Designing a minibinder for 5-carboxymethyl-2-hydroxymuconate isomerase

An asparagine sits midway along a helix of our target, 5-carboxymethyl-2-hydroxymuconate isomerase. To one side lie a leucine and a cluster of charged residues. To the other, a methionine and an alanine lead toward the end of the helix and a glycine-containing loop.

The target sequence is: MPHLHLEYTANLTNLAVEKTLLRLNNVLMASGQFGSEFDIKSRAVKVETFLVGTSLSPRGFMAVRLSLLSGRSPQVKKQLSESLLAALQDLGDWPADIQVQLSVQVIDMDRESYSKVAIG

Our starting minibinder is: VPPWFDDDELREQYNARIKMLEHAMARGLSPEAQREAEELMRQALAARAAGAGFDRLHRLSEAILRFVERNN

Folding the sequences together gives this model.
Amino acid sequence: MPHLHLEYTANLTNLAVEKTLLRLNNVLMASGQFGSEFDIKSRAVKVETFLVGTSLSPRGFMAVRLSLLSGRSPQVKKQLSESLLAALQDLGDWPADIQVQLSVQVIDMDRESYSKVAIG
Amino acid sequence: VPPWFDDDELREQYNARIKMLEHAMARGLSPEAQREAEELMRQALAARAAGAGFDRLHRLSEAILRFVERNN
């Protein structure tokens, strides 16, 4: 049951957020790791207050966290993170005057405590 | 269709749908589902190669999704 969390700094004003989320979801479906696209739940949070390091230069970041039910190998999780990172890099519409850092982290969820139901 | 879902976004999703279909075929299907998957794949690749319009590609993309869900 994949949950994808995108955080991005507010100074990335050209970011097409819904488009970005769909591209990330499509990467997940293309991976062959998920049986139902309906199970992918993605969200984005604009980070209004942020600081990157100690420099006075304009900086920003996009951070993706992918939470999965446990049981996948380290190799599969690394492949997922690399594929998502590539999709972020391919967005390409970066502000020229901002140094942007991109990261993806994969996190296991506890299977025994995860509960879900669909309404409707 | 949301206004931001244009030709570029459909192309990205279409490529992912083809990979979804490839994964479904690789995991094994009944003989009848396999024939259906092979025909869908042929149509999807041909339509992409032919530069088919948005509506054609979108319908094929959705057909792949429904097939994969039905055979999941």
């Amino acid at each position: 049951m994949p949950h994808l969390h995108l955080e991005y700094t507010a100074n990335l004003t050209n970011l097409a957020v819904e488009k970005t989320l769909l591209r990330l979801n499509n990467v997940l479906m293309a991976s062959g790791q998920f049986g139902s696209e309906f199970d992918i739940k993605s969200r984005a949070v604009k980070v209004e207050t942020f600081l990157v390091g100690t420099s006075l230069s304009p900086r920003g970041f996009m951070a993706v966290r992918l939470s999965l039910l446990s049981g996948r190998s380290p190799q599969v999780k690394k492949q997922l993170s690399e594929s998502l990172l590539a999709a972020l890099q391919d967005l390409g519409d970066w502000p020229a005057d901002i140094q942007v850092q991109l990261s993806v982290q994969v996190i296991d969820m506890d299977r025994e405590s995860y509960s879900k139901v669909a309404i409707g | 269709v949301p206004p931001w879902f244009d030709d570029d976004e459909l192309r990205e999703q279409y490529n992912a749908r083809i990979k979804m279909l490839e994964h479904a075929m690789a995991r094994g299907l009944s003989p009848e589902a396999q024939r259906e998957a092979e025909e869908l794949m042929r149509q999807a690749l041909a339509a992409r190669a032919a530069g088919a319009g948005f509506d054609r590609l979108h319908r094929l993309s959705e057909a792949i999704l429904r097939f994969v869900e039905r055979n999941n």

Every structure here is computed, and each change in binding reflects how a model rates the interface, with nothing measured.

At the start, the binder's loop residues W4 and F5 rest against target L22. Its first helix runs past that central asparagine, target N26, while its third helix reaches target E37.

1. We begin with E12F and H23R in the binder's first helix and F67L in its third, which together are predicted to improve binding. Where E12 only grazed target R23 and N26, F12 lies against both and reaches V27. Binder residue 23 still hydrogen-bonds to the target backbone, now at A30 and S31 instead of A30 and G32, and residue 67 makes no lasting contact in either form. Elsewhere, binder D6 gains a salt bridge to target K19, while W4 loses its hydrogen bond to target E18. The ring's added packing is a plausible cause, though not an isolated one. This candidate becomes the current lead.

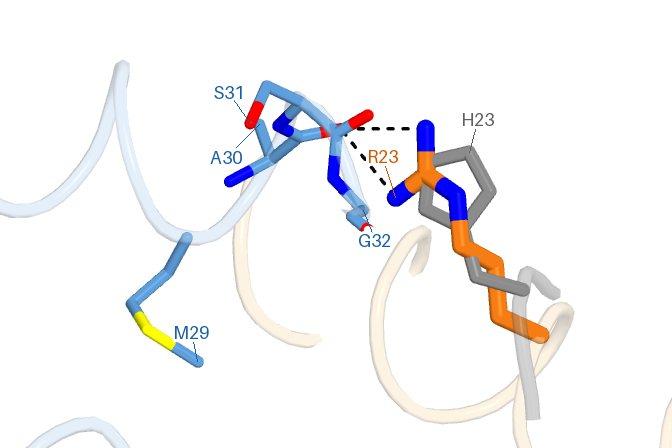
Binder H23R is shown beside target M29, A30, S31 and G32, with the old side chain gray, the new one orange and target residues blue. Dashes in these pictures mark polar contacts in a single prediction; the text follows the consensus of the predictions, so the two can differ.

2. Pairing W4Q with M20I is predicted to destabilize the complex severely. In the current lead, W4 spreads across target E18, K19 and L22, and M20, on the first helix, meets target M29. The model cannot place this candidate reliably, so we can only suspect that those nonpolar contacts are missed. We keep the current lead.

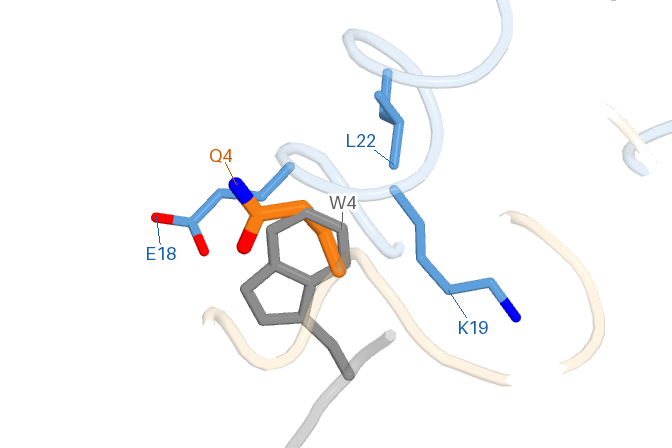
Binder W4Q is shown with target E18, K19 and L22.

3. With W4R and E9Q, binding is predicted to be greatly impaired. R4 merely brushes target L22. On the first helix, Q9 hydrogen-bonds to the backbone of target K19 but gives up the salt bridge E9 made to target R23. Binder D8 picks up that bridge, without rescuing the candidate. Lost ring packing and a less negative charge beside a basic patch may both contribute.

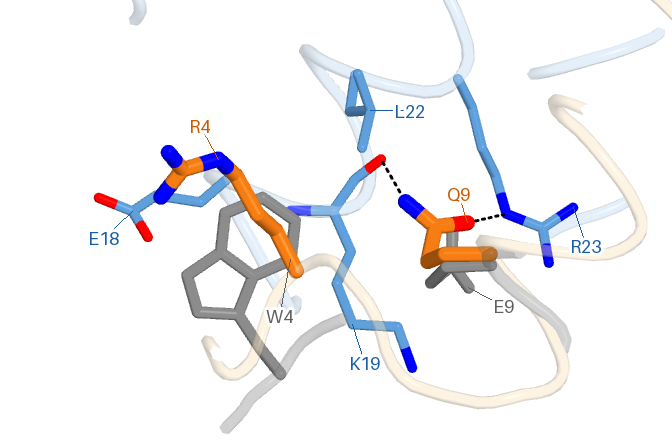
Binder E9Q and W4R appear with target E18, K19, L22 and R23.

4. Next come E9V, F12I and Q13M, all on the first helix, and the prediction is a strongly destabilized complex. No dependable arrangement emerges. Valine cannot form the salt bridge from E9 to target R23, and the other substitutions alter side chains resting on target N26, but we cannot divide the blame.

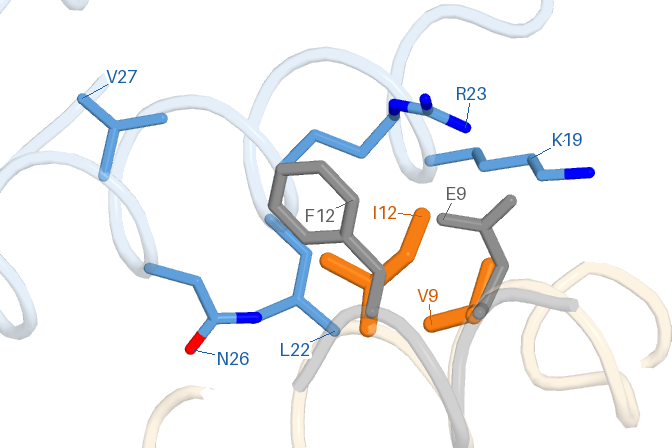
Binder E9V and F12I are drawn with target K19, L22, R23, N26 and V27.

5. The combination of W4R, Q13H and R23I is predicted to impair binding sharply. The binder's placement is too uncertain to read new contacts. Chemically, we lose the ring over target L22, change a neighbor of target N26, and put a side chain that cannot hydrogen-bond where arginine engaged the backbone of target A30 and S31.

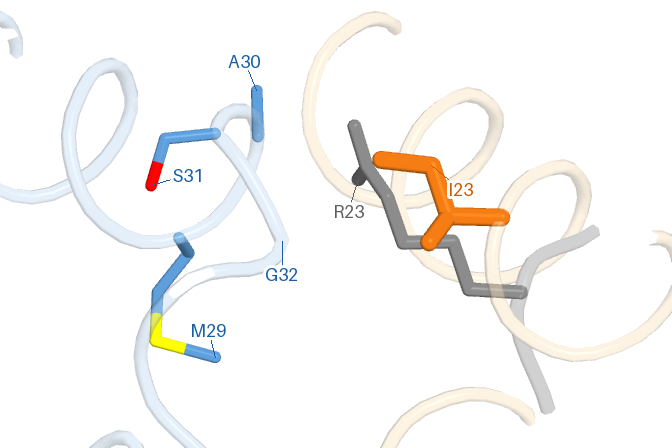
Binder R23I is shown with target M29, A30, S31 and G32.

6. D6E, E69D and N72S together are predicted to destabilize the complex. E6 keeps the charge of D6 but loses its salt bridge to target K19. At the binder's tail, S72 lacks the hydrogen bond N72 made to the backbone of target G35, while D69 still puts a negative charge near target E37. Binder W4 regains its bond to target E18, to no net benefit. Side-chain length may matter even when the chemistry is similar.

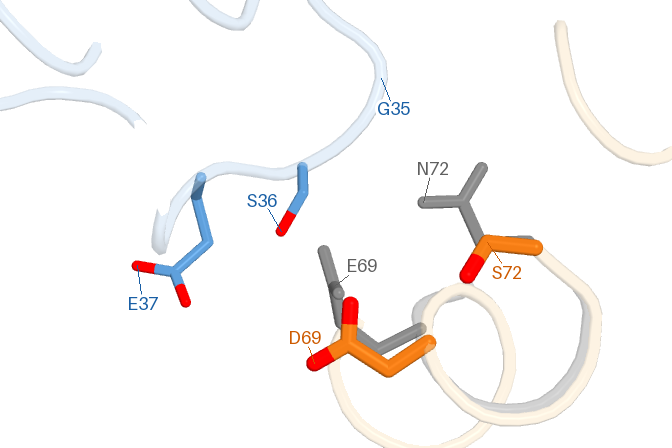
Binder E69D and N72S appear beside target G35, S36 and E37.

7. A candidate carrying W4N and A16N is predicted to impair binding. N4 hydrogen-bonds to target E18 and touches K19, but no longer covers L22. On the first helix, N16 keeps alanine's contact with target N26 and extends to A30. One reading is that these gains cannot repay the loss of tryptophan's broad face. The current lead is still the first candidate.

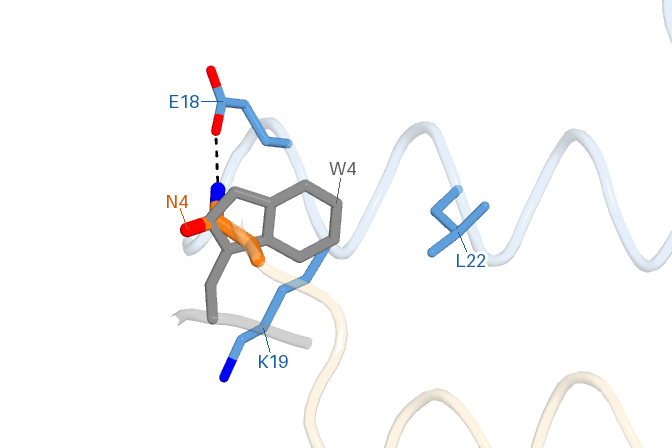
Binder W4N is drawn with target E18, K19 and L22.

8. Now take E9D with L65N, a pair predicted to stabilize the complex. E9 formed a salt bridge with target R23, and the shorter D9 pairs with both target K19 and R23. On the third helix, N65 stays against target E37 and adds a hydrogen bond that leucine's side chain could not offer. Both substitutions suit their charged neighbors, and either could account for the gain. We carry both forward in the current lead.

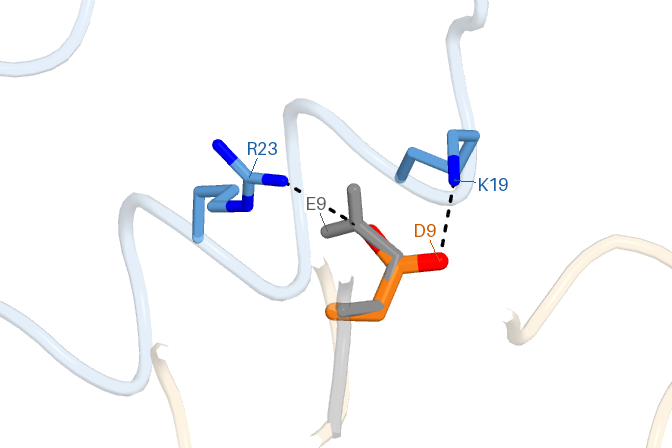
Binder E9D is shown with target K19 and R23.

9. Introducing W4Y, N65Y and E69K is predicted to impair binding. Y4 has no consistent hold on the target. Y65 lies against target M29 and E37, with its hydrogen bond now going to the E37 backbone. Lysine at 69 looks attractive, since it removes a like-charge pairing with target E37. Yet E69 was also hydrogen-bonding to target S36 and the E37 backbone, and K69 only skims G35 and S36. With the tryptophan gone too, we cannot judge the charge reversal separately.

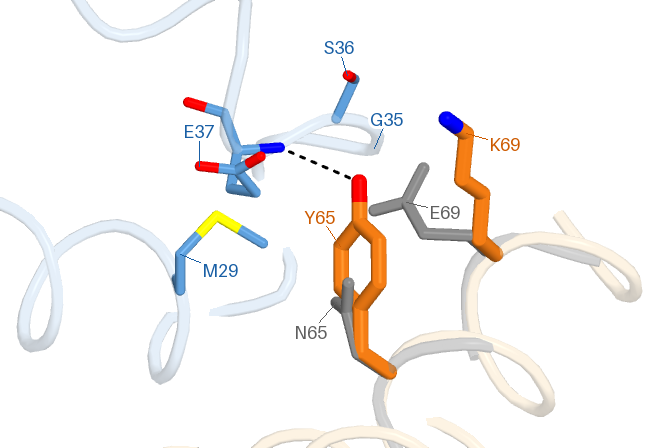
Binder E69K and N65Y appear with target M29, G35, S36 and E37, with the old binder overlaid on the new pose.

10. F12E and R23H restore the starting residues at these positions, and are predicted to destabilize the complex. H23, like the arginine, bonds to the backbone of target A30 and touches G32. E12, however, scarcely reaches target R23 and N26 and leaves V27 altogether. Binder D9 also loses its bridge to target R23, and Q13 its contact with N26. This points toward the phenylalanine as the larger contributor, although the substitutions again come together.

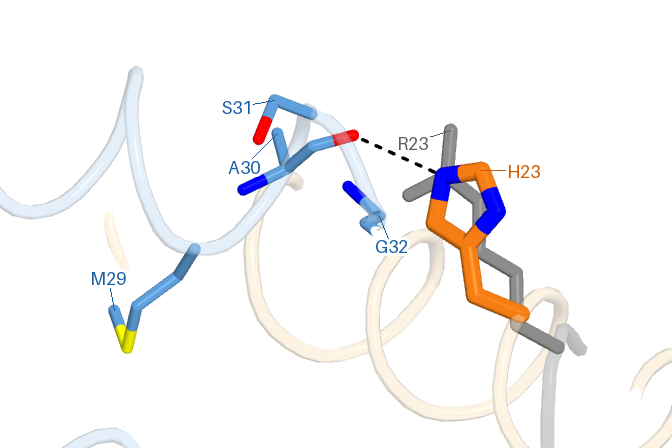
Binder R23H is drawn beside target M29, A30, S31 and G32.

11. For W4K, A16R and R23T, the model predicts badly impaired binding. It gives no trustworthy geometry, so we reason from the old contacts. Lysine brings a positive charge to where W4 lay on target K19, arginine may crowd target N26, and threonine may be too short to reach the backbone of target A30.

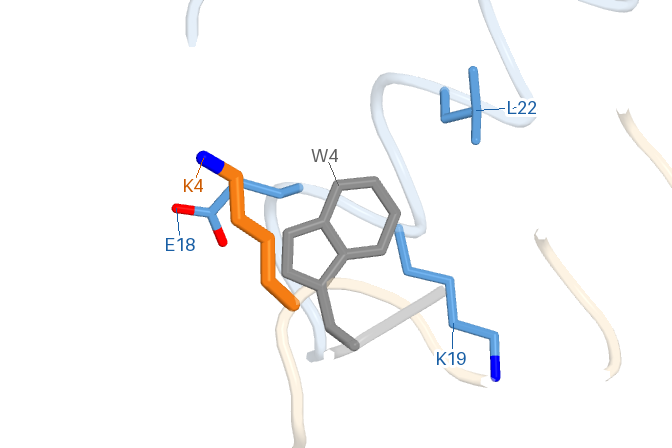
Binder W4K appears with target E18, K19 and L22.

12. W4Y by itself is predicted to destabilize the complex greatly. Tyrosine still touches target E18 and K19, but the L22 contact and a backbone hydrogen bond with K19 disappear. Far along the interface, binder N65 and E69 lose their hydrogen bonds to target E37. Here the cost belongs to a single substitution, and we may infer that tryptophan's larger ring system helps seat the whole binder. The contacts do not settle why candidate 9, with the same tyrosine, suffers less.

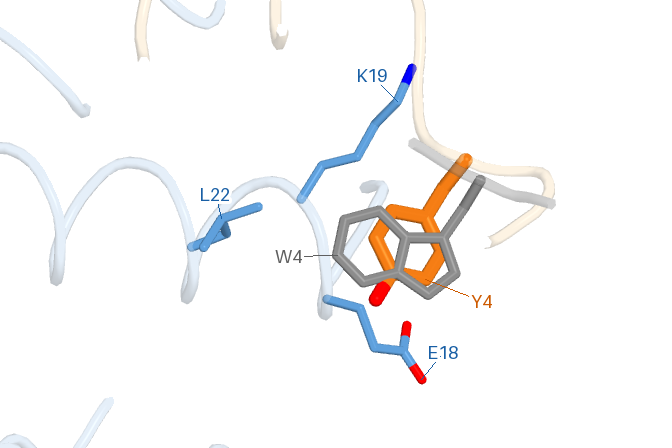
Binder W4Y is shown beside target E18, K19 and L22.

13. Together, D6L, D8K and F12V are predicted to impair binding severely. The modelled arrangement is unreliable, leaving us with chemical inference. Leucine cannot replace the salt bridge from D6 to target K19, lysine puts a positive charge near target R23, and valine offers less surface than phenylalanine to target R23, N26 and V27.

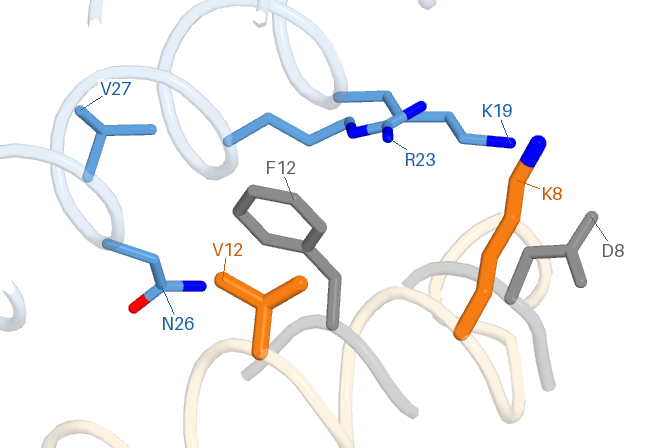
Binder F12V and D8K are drawn with target K19, R23, N26 and V27.

14. With W4L and M20Q, we get a large predicted destabilization. Q20 maintains methionine's contact with target M29, but L4 makes only a glancing contact with target K19. Binder Q13, R17 and R27 gain hydrogen bonds, while N65 comes away from target E37. Being nonpolar is apparently not enough at position 4, though M20Q may share the blame.

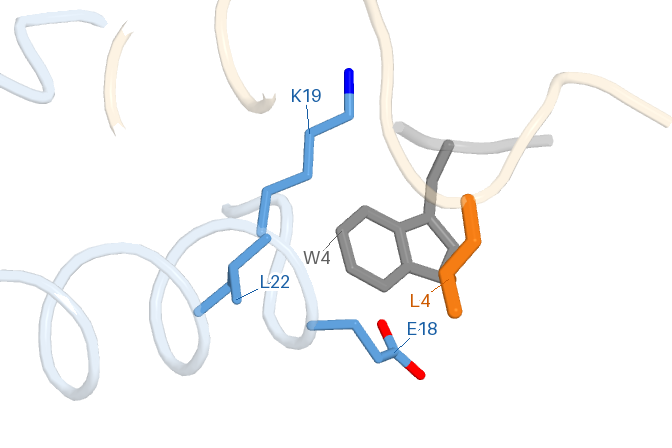
Binder W4L appears beside target E18, K19 and L22.

15. The single substitution A16V is predicted to improve binding greatly. Alanine touched only target N26, whereas valine also reaches M29 and A30. Binder R23 adds a hydrogen bond to the backbone of target M29, and the gain comes despite D9 losing its salt bridge to target R23. The likely explanation is that valine's extra methyl groups fill spare room against a nonpolar part of the target helix. This candidate becomes the current lead.

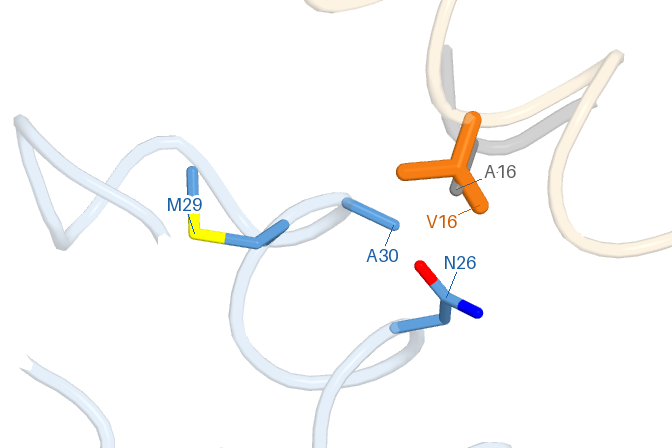
Binder A16V is shown with target N26, M29 and A30.

16. Combining D9Y with R23L is predicted to destabilize the complex markedly. The model finds no convincing way to seat this candidate. Tyrosine lacks the charge that paired D9 with target K19, and leucine's side chain cannot bond to the backbone of target M29 and A30. Either loss could contribute.

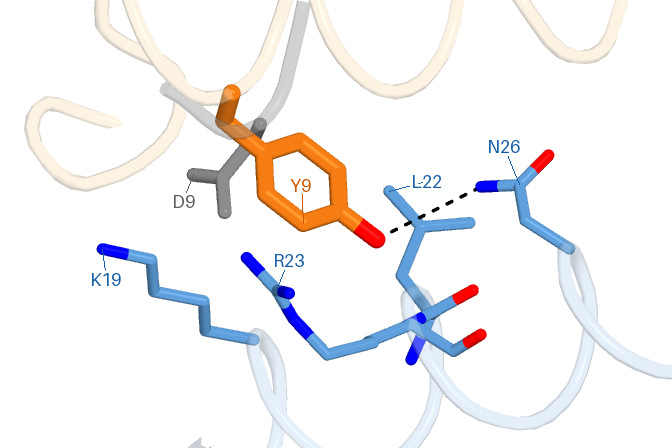
Binder D9Y is drawn with target K19, L22, R23 and N26.

17. F12D and E69N are predicted to impair binding heavily. D12 hardly meets target R23 and N26 and misses V27, much as glutamate did. N69 removes the like-charge pairing and hydrogen-bonds to target E37, but gives up the bonds to S36 and the E37 backbone. Lost packing at position 12 would fit the earlier candidates, although this pair does not isolate it.

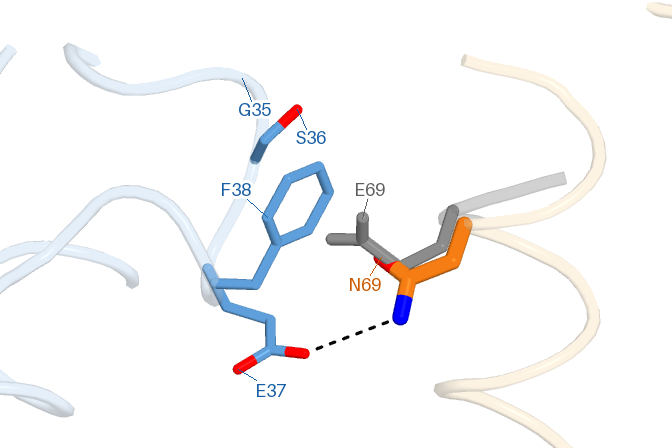
Binder E69N appears with target G35, S36, E37 and F38.

The best design overall is candidate 15, which carries E9D, E12F, A16V, H23R, L65N and F67L. It is predicted to bind far better than the starting design, and its interface is modelled with confidence.

Its sequence is: VPPWFDDDDLRFQYNVRIKMLERAMARGLSPEAQREAEELMRQALAARAAGAGFDRLHRLSEAINRLVERNN

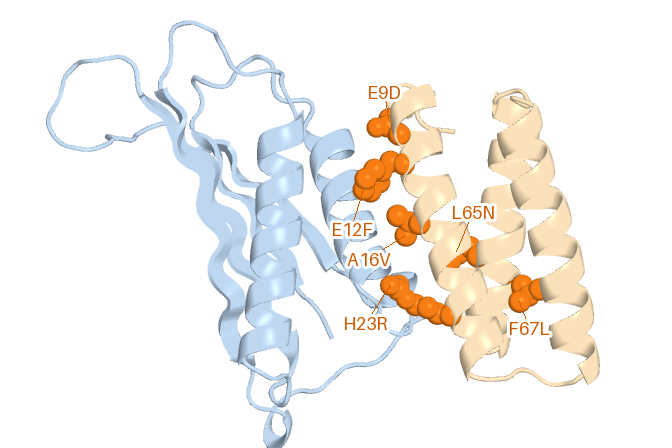
The whole final complex is shown with the target pale blue, the binder pale orange and the side chains that differ from the start as orange spheres.

So what does this target want? The predictions favor a row of well-fitted nonpolar side chains along its helix. The clearest evidence, from single substitutions, supports tryptophan at binder position 4, over target E18, K19 and L22, and valine at 16, against target N26, M29 and A30. Phenylalanine at 12, over target R23, N26 and V27, has consistent support from combined substitutions. Binder F5 and M20 complete the row.

Around it, the predictions favor polar partners, though none is tested alone. Aspartates at binder positions 6, 8 and 9 face target K19 and R23, and arginine at binder position 23 bonds to the backbone at the end of the target helix. Binder N65, E69 and N72 supply hydrogen bonds along target G35 to E37.

The predictions argue against replacing the tryptophan, even with another aromatic residue. More tentatively, they discourage a smaller or acidic side chain at 12, a nonpolar one at 23, and removing the acids that face the target's basic patch. And before changing a residue such as binder E69 to relieve an apparent charge clash, check which hydrogen bonds would go with it.